Student: The target is a CsbD family protein from an unclassified Hahella, possibly just one domain of it.

Target sequence: MTPQQQTQSASIDAIKGKWNQHVGAAKVAWGKLTEDEILKSEGNAQKLAGLVQERYALTRDEADEQVKGFLDKCKS

Starting nanobody, numbered sequentially along the chain: QVQLQESGGGLVQPGGSLRLSCAASGTTISIKLLGWYRQAPGKERELVASINGWDITFYAESVEGRFTISRDNVKNTLYLQMNSLKPEDTAMYYCRDFDEDSWGQGTQVTVSS

Predicted structure:
């Protein structure tokens, strides 16, 4: 469906597609995050932790540990 | 509307175990960030453990290795298994649904020395 086009920008689309493979898991992990803001984080731990901390009003330590655990699980 | 009901608290001797339950209604817990907090008299309410929708867990340092948070999506219930209990674990324990910002009414845990 994104018909128009990612074919023109294959290396950029491959980078987005790679993180895009984890967006579903991120939405399961944190249901209050939107797909768009997960995609925009591009898998950056600090950006993702900031989103989680803000959306859930968590301490920095909890947000950081949740994100670390998520990213570690994605590497497996 | 979300309702959370804790149970399983009680009086226990040091070294003992308890399992707290938090039955949820009005929502499903399968993709939610959920947690247990506790508050002792005269102290601030503190996060004890949490679990997110992908089962990533967090534990406060004071309980790590002794407490285990878990979720049963079929029973729509959150659990806290509490082992090796100490007098300093004495508190009112609350479950929280972070997605709805909802709290239970609490269940008392008392560990007598």
């Amino acid at each position: 469906m994104t018909p128009q086009q990612q074919t023109q920008s294959a290396s950029i689309d491959a980078i987005k597609g790679k993180w895009n493979q984890h967006v579903g898991a991120a939405k399961v992990a944190w249901g209050k995050l939107t797909e768009d803001e997960i995609l925009k984080s591009e898998g950056n731990a600090q950006k993702l932790a900031g989103l989680v901390q803000e959306r859930y009003a968590l301490t920095r330590d909890e947000a950081d540990e949740q994100v670390k655990g998520f990213l570690d699980k994605c590497k497996s | 509307q979300v309702q959370l009901q804790e149970s399983g608290g009680g009086l226990v001797q040091p070294g003992g175990s308890l399992r707290l339950s938090c039955a949820a209604s009005g929502t499903t817990i399968s993709i939610k960030l959920l947690g247990w907090y506790r508050q002792a008299p005269g102290k601030e309410r503190e996060l004890v453990a949490s679990i997110n929708g992908w089962d990533i867990t967090f534990y406060a340092e004071s309980v790590e290795g002794r407490f285990t948070i878990s979720r049963d999506n079929v029973k729509n219930t959150l659990y806290l298994q509490m082992n090796s209990l100490k007098p300093e674990d004495t508190a009112m324990y609350y479950c929280r649904d972070f997605d709805e910002d909802s709290w239970g009414q609490g269940t008392q845990v008392t560990v007598s020395s």

Tutor: The structures and the effect of every substitution come from computational predictions, not from measurements.

Student: What does W54F do in the nanobody's CDR2?

Tutor: It comes out behind in the prediction. W54 lies against the target's helical residues A25, A29, F70, K73 and C74, and its backbone hydrogen bonds to K73. The smaller phenylalanine may cover this largely nonpolar patch less well, but the mutant has no reliable pose to confirm that. The starting design remains the parent sequence.

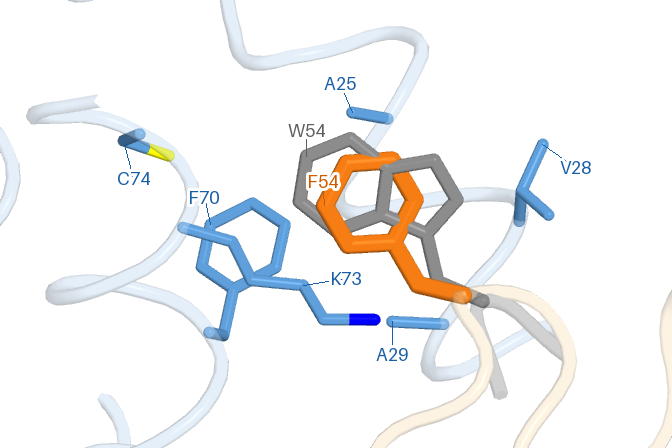
W54F is shown near target A25, A29, F70, K73 and C74, with the old side chain gray, the new one orange and target residues blue. Only one of the repeated predictions is pictured each time, with dashes for its possible hydrogen bonds; the text counts only contacts that most of the models share.

Student: What about G53L with F58Y, both in CDR2?

Tutor: That is a large predicted loss. In the parent sequence, G53 makes a backbone-to-backbone hydrogen bond with target A29, while F58 rests against target E62 and E65. Leucine could crowd that close backbone approach, but the mutant cannot be placed with confidence, and it does not separate the two substitutions.

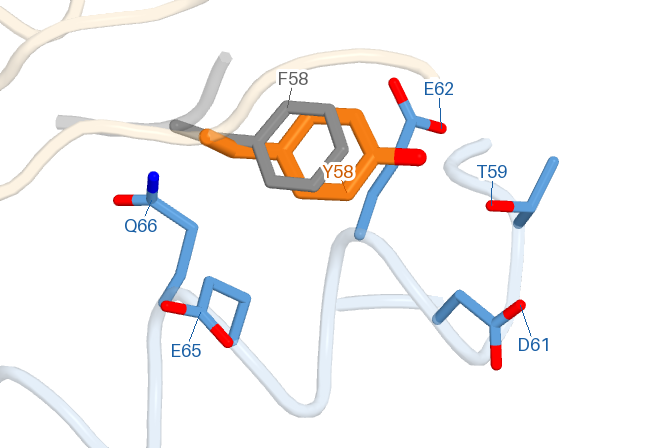
F58Y is shown with target D61, E62, E65 and Q66.

Student: And I31Y, in CDR1?

Tutor: This mutant comes out ahead in the prediction. I31 only grazes target V28 and G31, whereas tyrosine settles against V28. Its ring probably buries more of that hydrophobic side chain. I31Y joins the parent sequence.

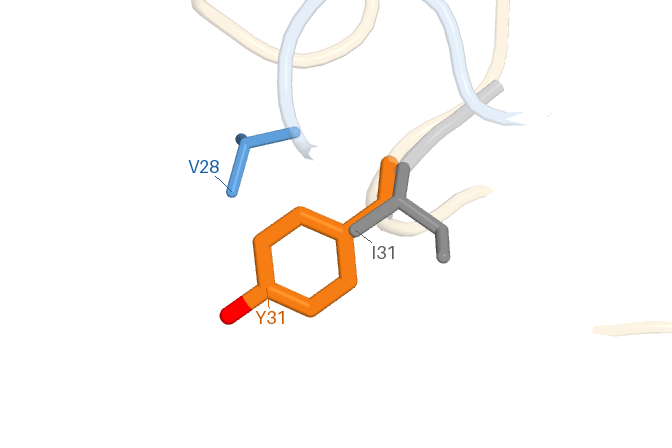
I31Y is shown beside target V28.

Student: How does I56E fare in CDR2?

Tutor: It is predicted to be very harmful. The binder's I56 sits against target Q66, G69, F70 and K73. Glutamate might seem a partner for K73, but it also brings a charge beside F70, where shedding water would be costly. That is only an inference, since no dependable pose emerges.

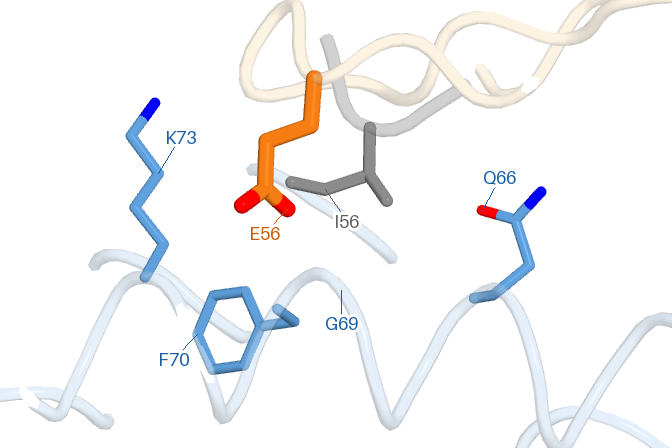
I56E is shown with target Q66, G69, F70 and K73.

Student: What happens with F58Y alone?

Tutor: It is predicted to be harmless, with no real gain. Tyrosine leans on target E62 and E65 just as phenylalanine does, and its hydroxyl finds no new hydrogen bond. The parent sequence keeps F58. This also points toward G53L as the trouble in the earlier pair.

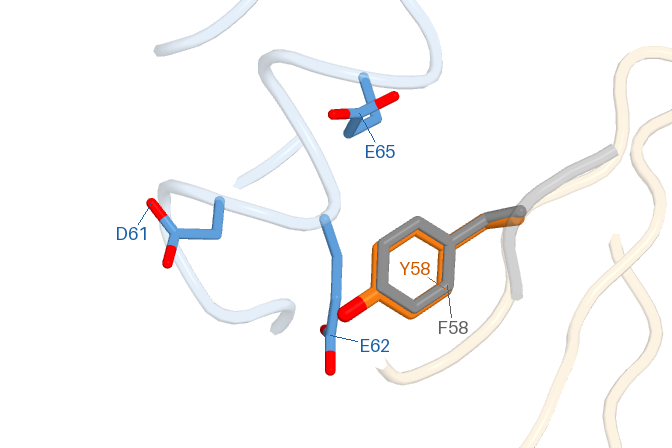
F58Y is shown with target D61, E62 and E65.

Student: Suppose G53I is combined with W54L?

Tutor: The mutant falls far behind in the prediction and has no trustworthy pose. In the parent sequence, G53 bonds to the backbone of target A29, and W54 now reaches target V28 as well as its earlier partners. Adding a branched side chain at the first position and shrinking the second could each disturb the fit.

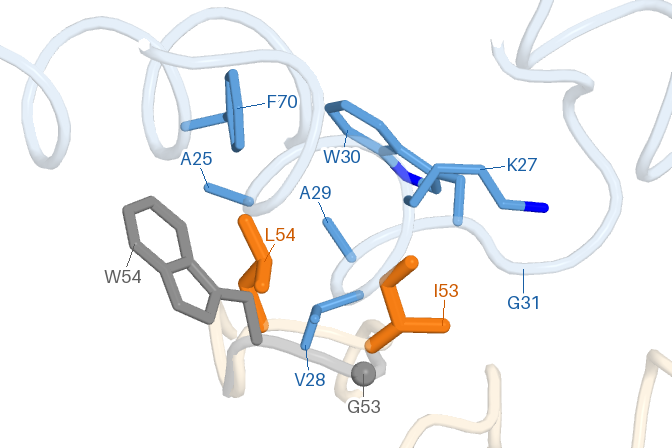
G53I and W54L are overlaid on the parent sequence's pose, with target A25, V28, A29, W30 and F70.

Student: And F58Y together with F98L, in CDR3?

Tutor: That pair is a predicted gain. The binder's Y58 keeps the contacts with target E62 and E65. F98 lies against target Y56 and L58; leucine keeps Y56, lets go of L58 and gains a backbone hydrogen bond to target K32. The binder's D99 also gains a hydrogen bond to target Y56. Since F58Y alone is neutral, F98L is the likelier cause, perhaps because a smaller side chain lets the loop settle. Both enter the parent sequence.

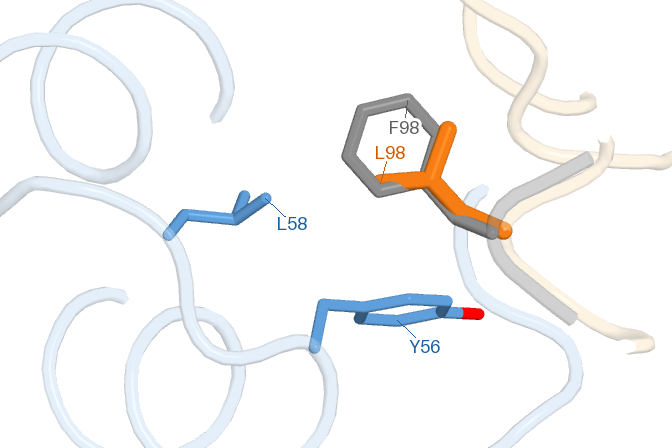
F98L is shown with target Y56 and L58.

Student: What do Y31N and I56V do together?

Tutor: They come out behind in the prediction. N31 still touches target V28, and V56 still meets target Q66, G69, F70 and K73. The binder's D101 gains a salt bridge with target K32, while its S50 loses a hydrogen bond to target E62. Smaller side chains may pack less snugly, but the contacts do not say which substitution is responsible.

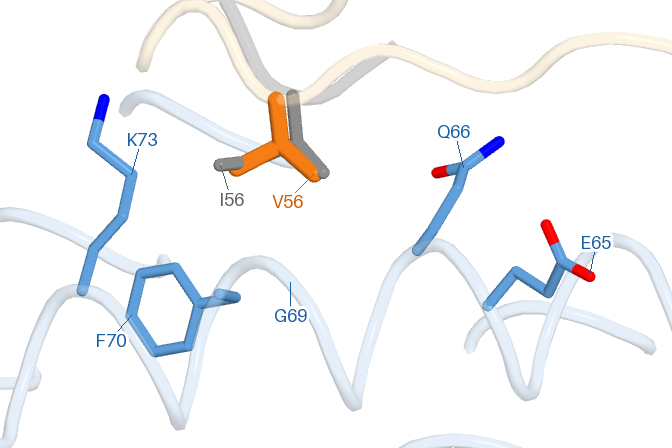
I56V is shown with target E65, Q66, G69, F70 and K73.

Student: How about L33I in CDR1 with W54V?

Tutor: The prediction shows a large loss. I33 keeps leucine's contact with target Y56 and adds target W30. V54 holds on to target V28 and A29 and the backbone bond to K73, but no longer packs against A25, F70, K73 or C74. Uncovering so much of that patch is the likely cost, though L33I could contribute.

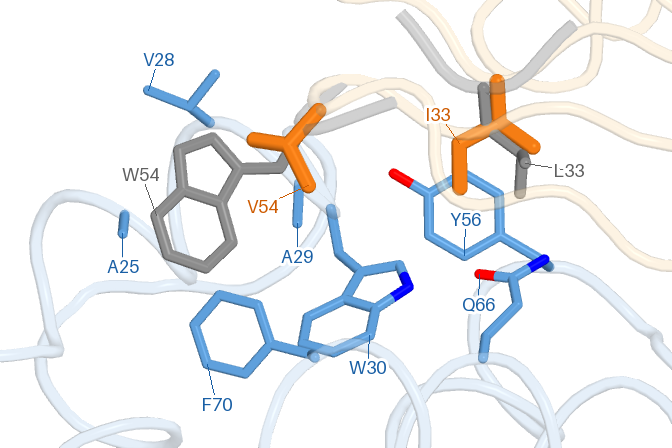
W54V and L33I are shown with target A25, V28, A29, W30, Y56, Q66 and F70.

Student: What comes of Y31F with Y58L?

Tutor: This mutant is far behind in the prediction. F31 stays on target V28, while the leucine at binder position 58 trades target E62 for Q66 and keeps E65. The binder's S50 likewise moves its hydrogen bond from E62 to Q66. Its L33 gains Q66 and its L98 gains target L58, but I56 loses Q66 and L98 loses its bond to target K32. The ring at 58 may help hold the binder in register, although neither substitution is isolated here.

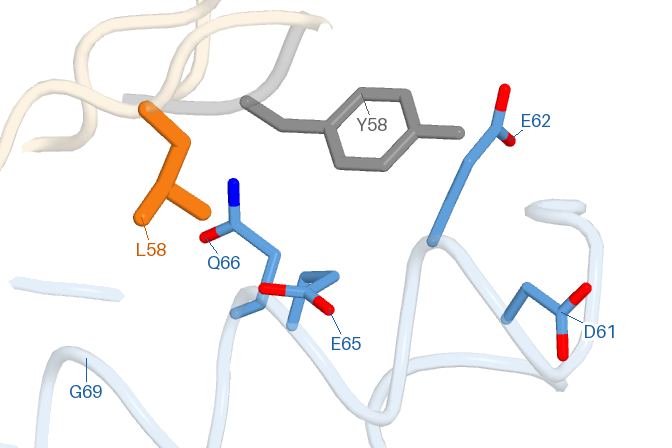
Y58L is shown with target D61, E62, E65, Q66 and G69.

Student: What does W54F do in the present parent sequence?

Tutor: It is predicted to be strongly harmful. Phenylalanine keeps target A25, A29, F70 and K73, including the backbone bond, but falls short of V28 and C74. A new salt bridge from the binder's D101 to target K32 does not make up for it. The patch seems to need the full breadth of tryptophan's fused rings.

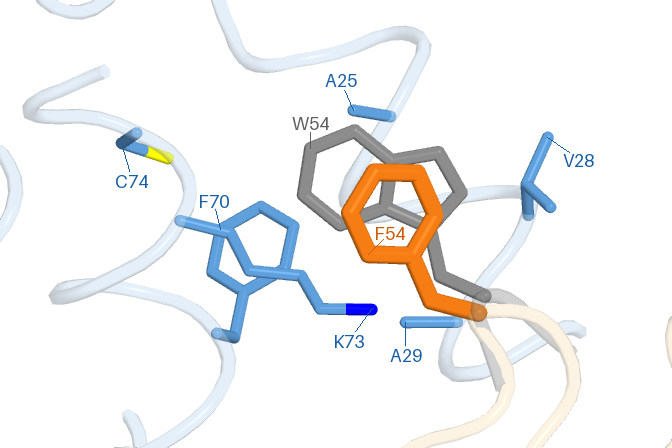
W54F is shown with target A25, V28, A29, F70, K73 and C74.

Student: And N52D with G53N, in CDR2?

Tutor: A large predicted loss follows, with no credible pose. The binder's N52 rests on target A29, and G53 bonds to the backbone of that same residue. The pair brings both a charge and extra bulk to this close contact, and either might disrupt it.

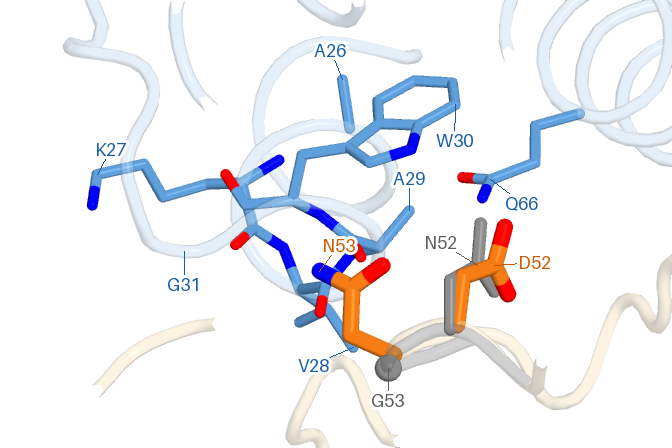
N52D and G53N are overlaid on the parent sequence's pose, with target V28, A29, W30, G31 and Q66.

Student: What about G53D by itself?

Tutor: It lands far behind in the prediction. Glycine's backbone bond to target A29 gives way to an uncertain placement. Aspartate may be too bulky there, or its charge may sit poorly beside the target's nonpolar V28 and A29.

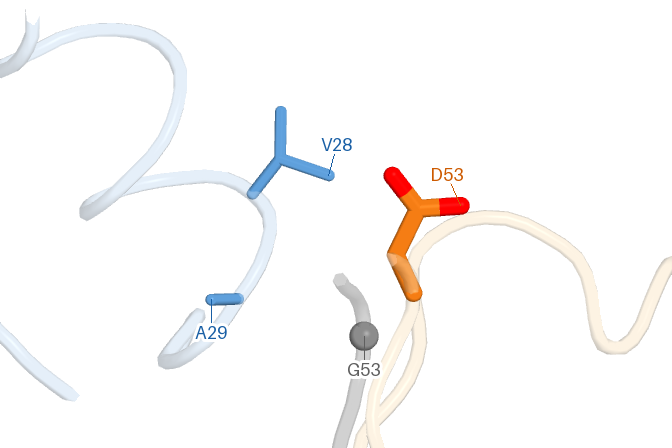
G53D is shown with target V28 and A29.

Student: How does I56A turn out?

Tutor: It is a large predicted loss, again without a reliable pose. A methyl group probably cannot fill the space that isoleucine occupies against target Q66, G69, F70 and K73. Taken with I56E, this suggests the position needs both bulk and nonpolar character.

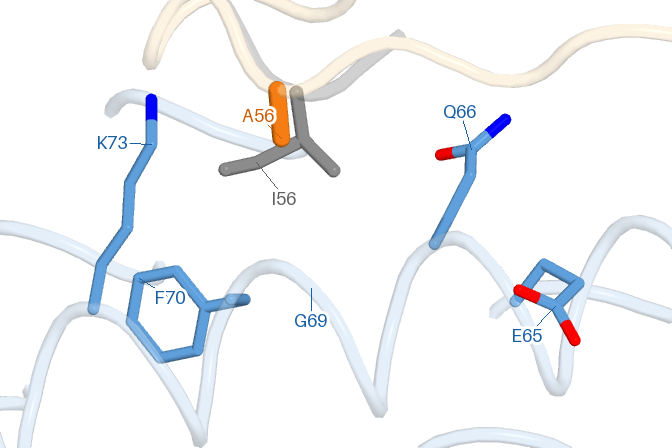
I56A is shown with target E65, Q66, G69, F70 and K73.

Student: And G53L on its own?

Tutor: That is predicted to be very harmful, and the binder cannot be placed with any certainty. Since neutral leucine fares badly as well as aspartate, charge alone is not the explanation. Glycine probably allows the close approach to target A29, or a backbone turn that other residues adopt less easily.

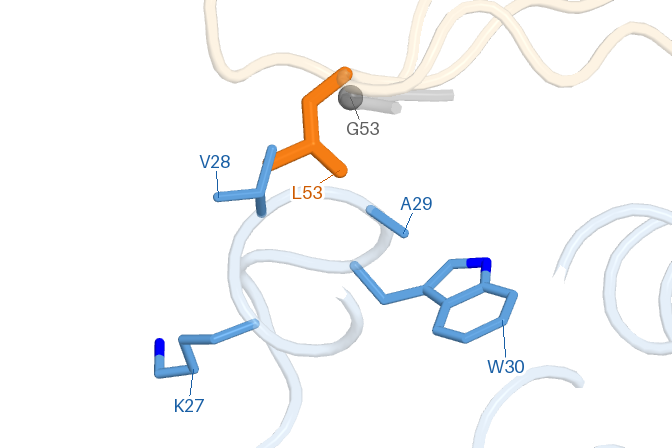
G53L is overlaid on the parent sequence's pose, with target K27, V28, A29 and W30.

Student: What happens when Y31N is paired with L33F?

Tutor: The combination is predicted to be helpful. N31 keeps the contact with target V28. Where L33 touches only target Y56, phenylalanine also reaches target W30, L58 and Q66. The binder's N52 now packs against and hydrogen bonds to Q66, and the backbone of its I56 bonds to Q66 too. A larger ring filling this partly aromatic hollow is a plausible explanation, though neither substitution appears alone. Both carry into the parent sequence.

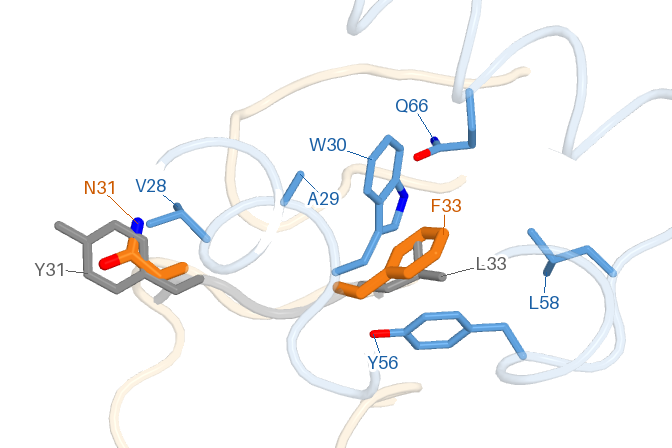
L33F and Y31N are shown with target V28, A29, W30, Y56, L58 and Q66.

Student: What does L98W do?

Tutor: It puts the mutant far behind in the prediction. Tryptophan keeps the backbone bond to target K32 and the packing on target Y56, and adds contact with target L58 and a hydrogen bond to Y56's backbone. However, the binder's D99 loses its bond to target Y56, and the binder's I56 loses its bond to target Q66. The bulky ring may gain local contacts by nudging the rest of the interface out of place.

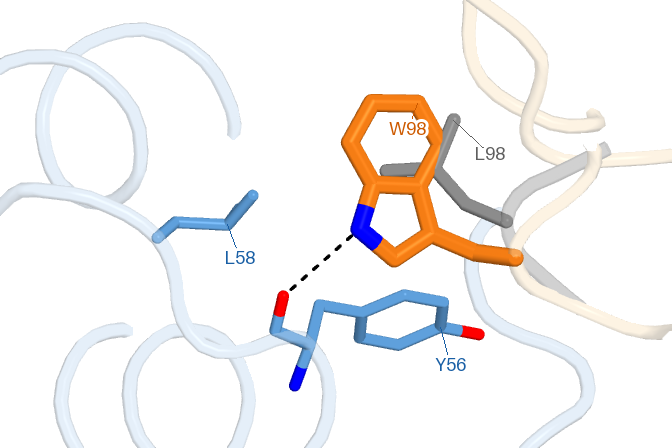
L98W is shown with target Y56 and L58.

Student: Which design is best overall?

Tutor: The one carrying I31N, L33F, F58Y and F98L. It comes out far ahead of the start in the prediction, with a confidently modelled interface.

Final sequence: QVQLQESGGGLVQPGGSLRLSCAASGTTISNKFLGWYRQAPGKERELVASINGWDITYYAESVEGRFTISRDNVKNTLYLQMNSLKPEDTAMYYCRDLDEDSWGQGTQVTVSS

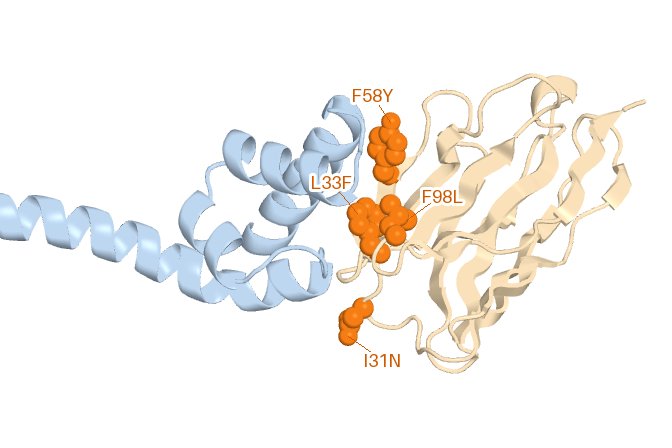
The final complex is shown with the target pale blue, the binder pale orange and the side chains that differ from the start as orange spheres.

Student: So what does this target want from a binder?

Tutor: The predictions favor a CDR2 core with glycine at 53 against the backbone of target A29, tryptophan at 54 across the patch from target A25 to C74, and isoleucine at 56 beside target G69 and F70. Around it, they favor an aromatic ring at 58 along target E62 and E65, with phenylalanine and tyrosine about equal. The best design also has phenylalanine at 33 among target W30, Y56 and L58, and a medium-sized leucine at 98, though each arrives with another substitution. Position 31 touches target V28 and appears to accept tyrosine or asparagine.

Polar contacts complete the modelled interface: the binder's N52 and I56 backbone bond to target Q66, its D99 to target Y56, and its L98 backbone and D101 to target K32. The predictions argue against adding a side chain at 53, shrinking 54, putting a small or acidic residue at 56, and placing tryptophan at 98.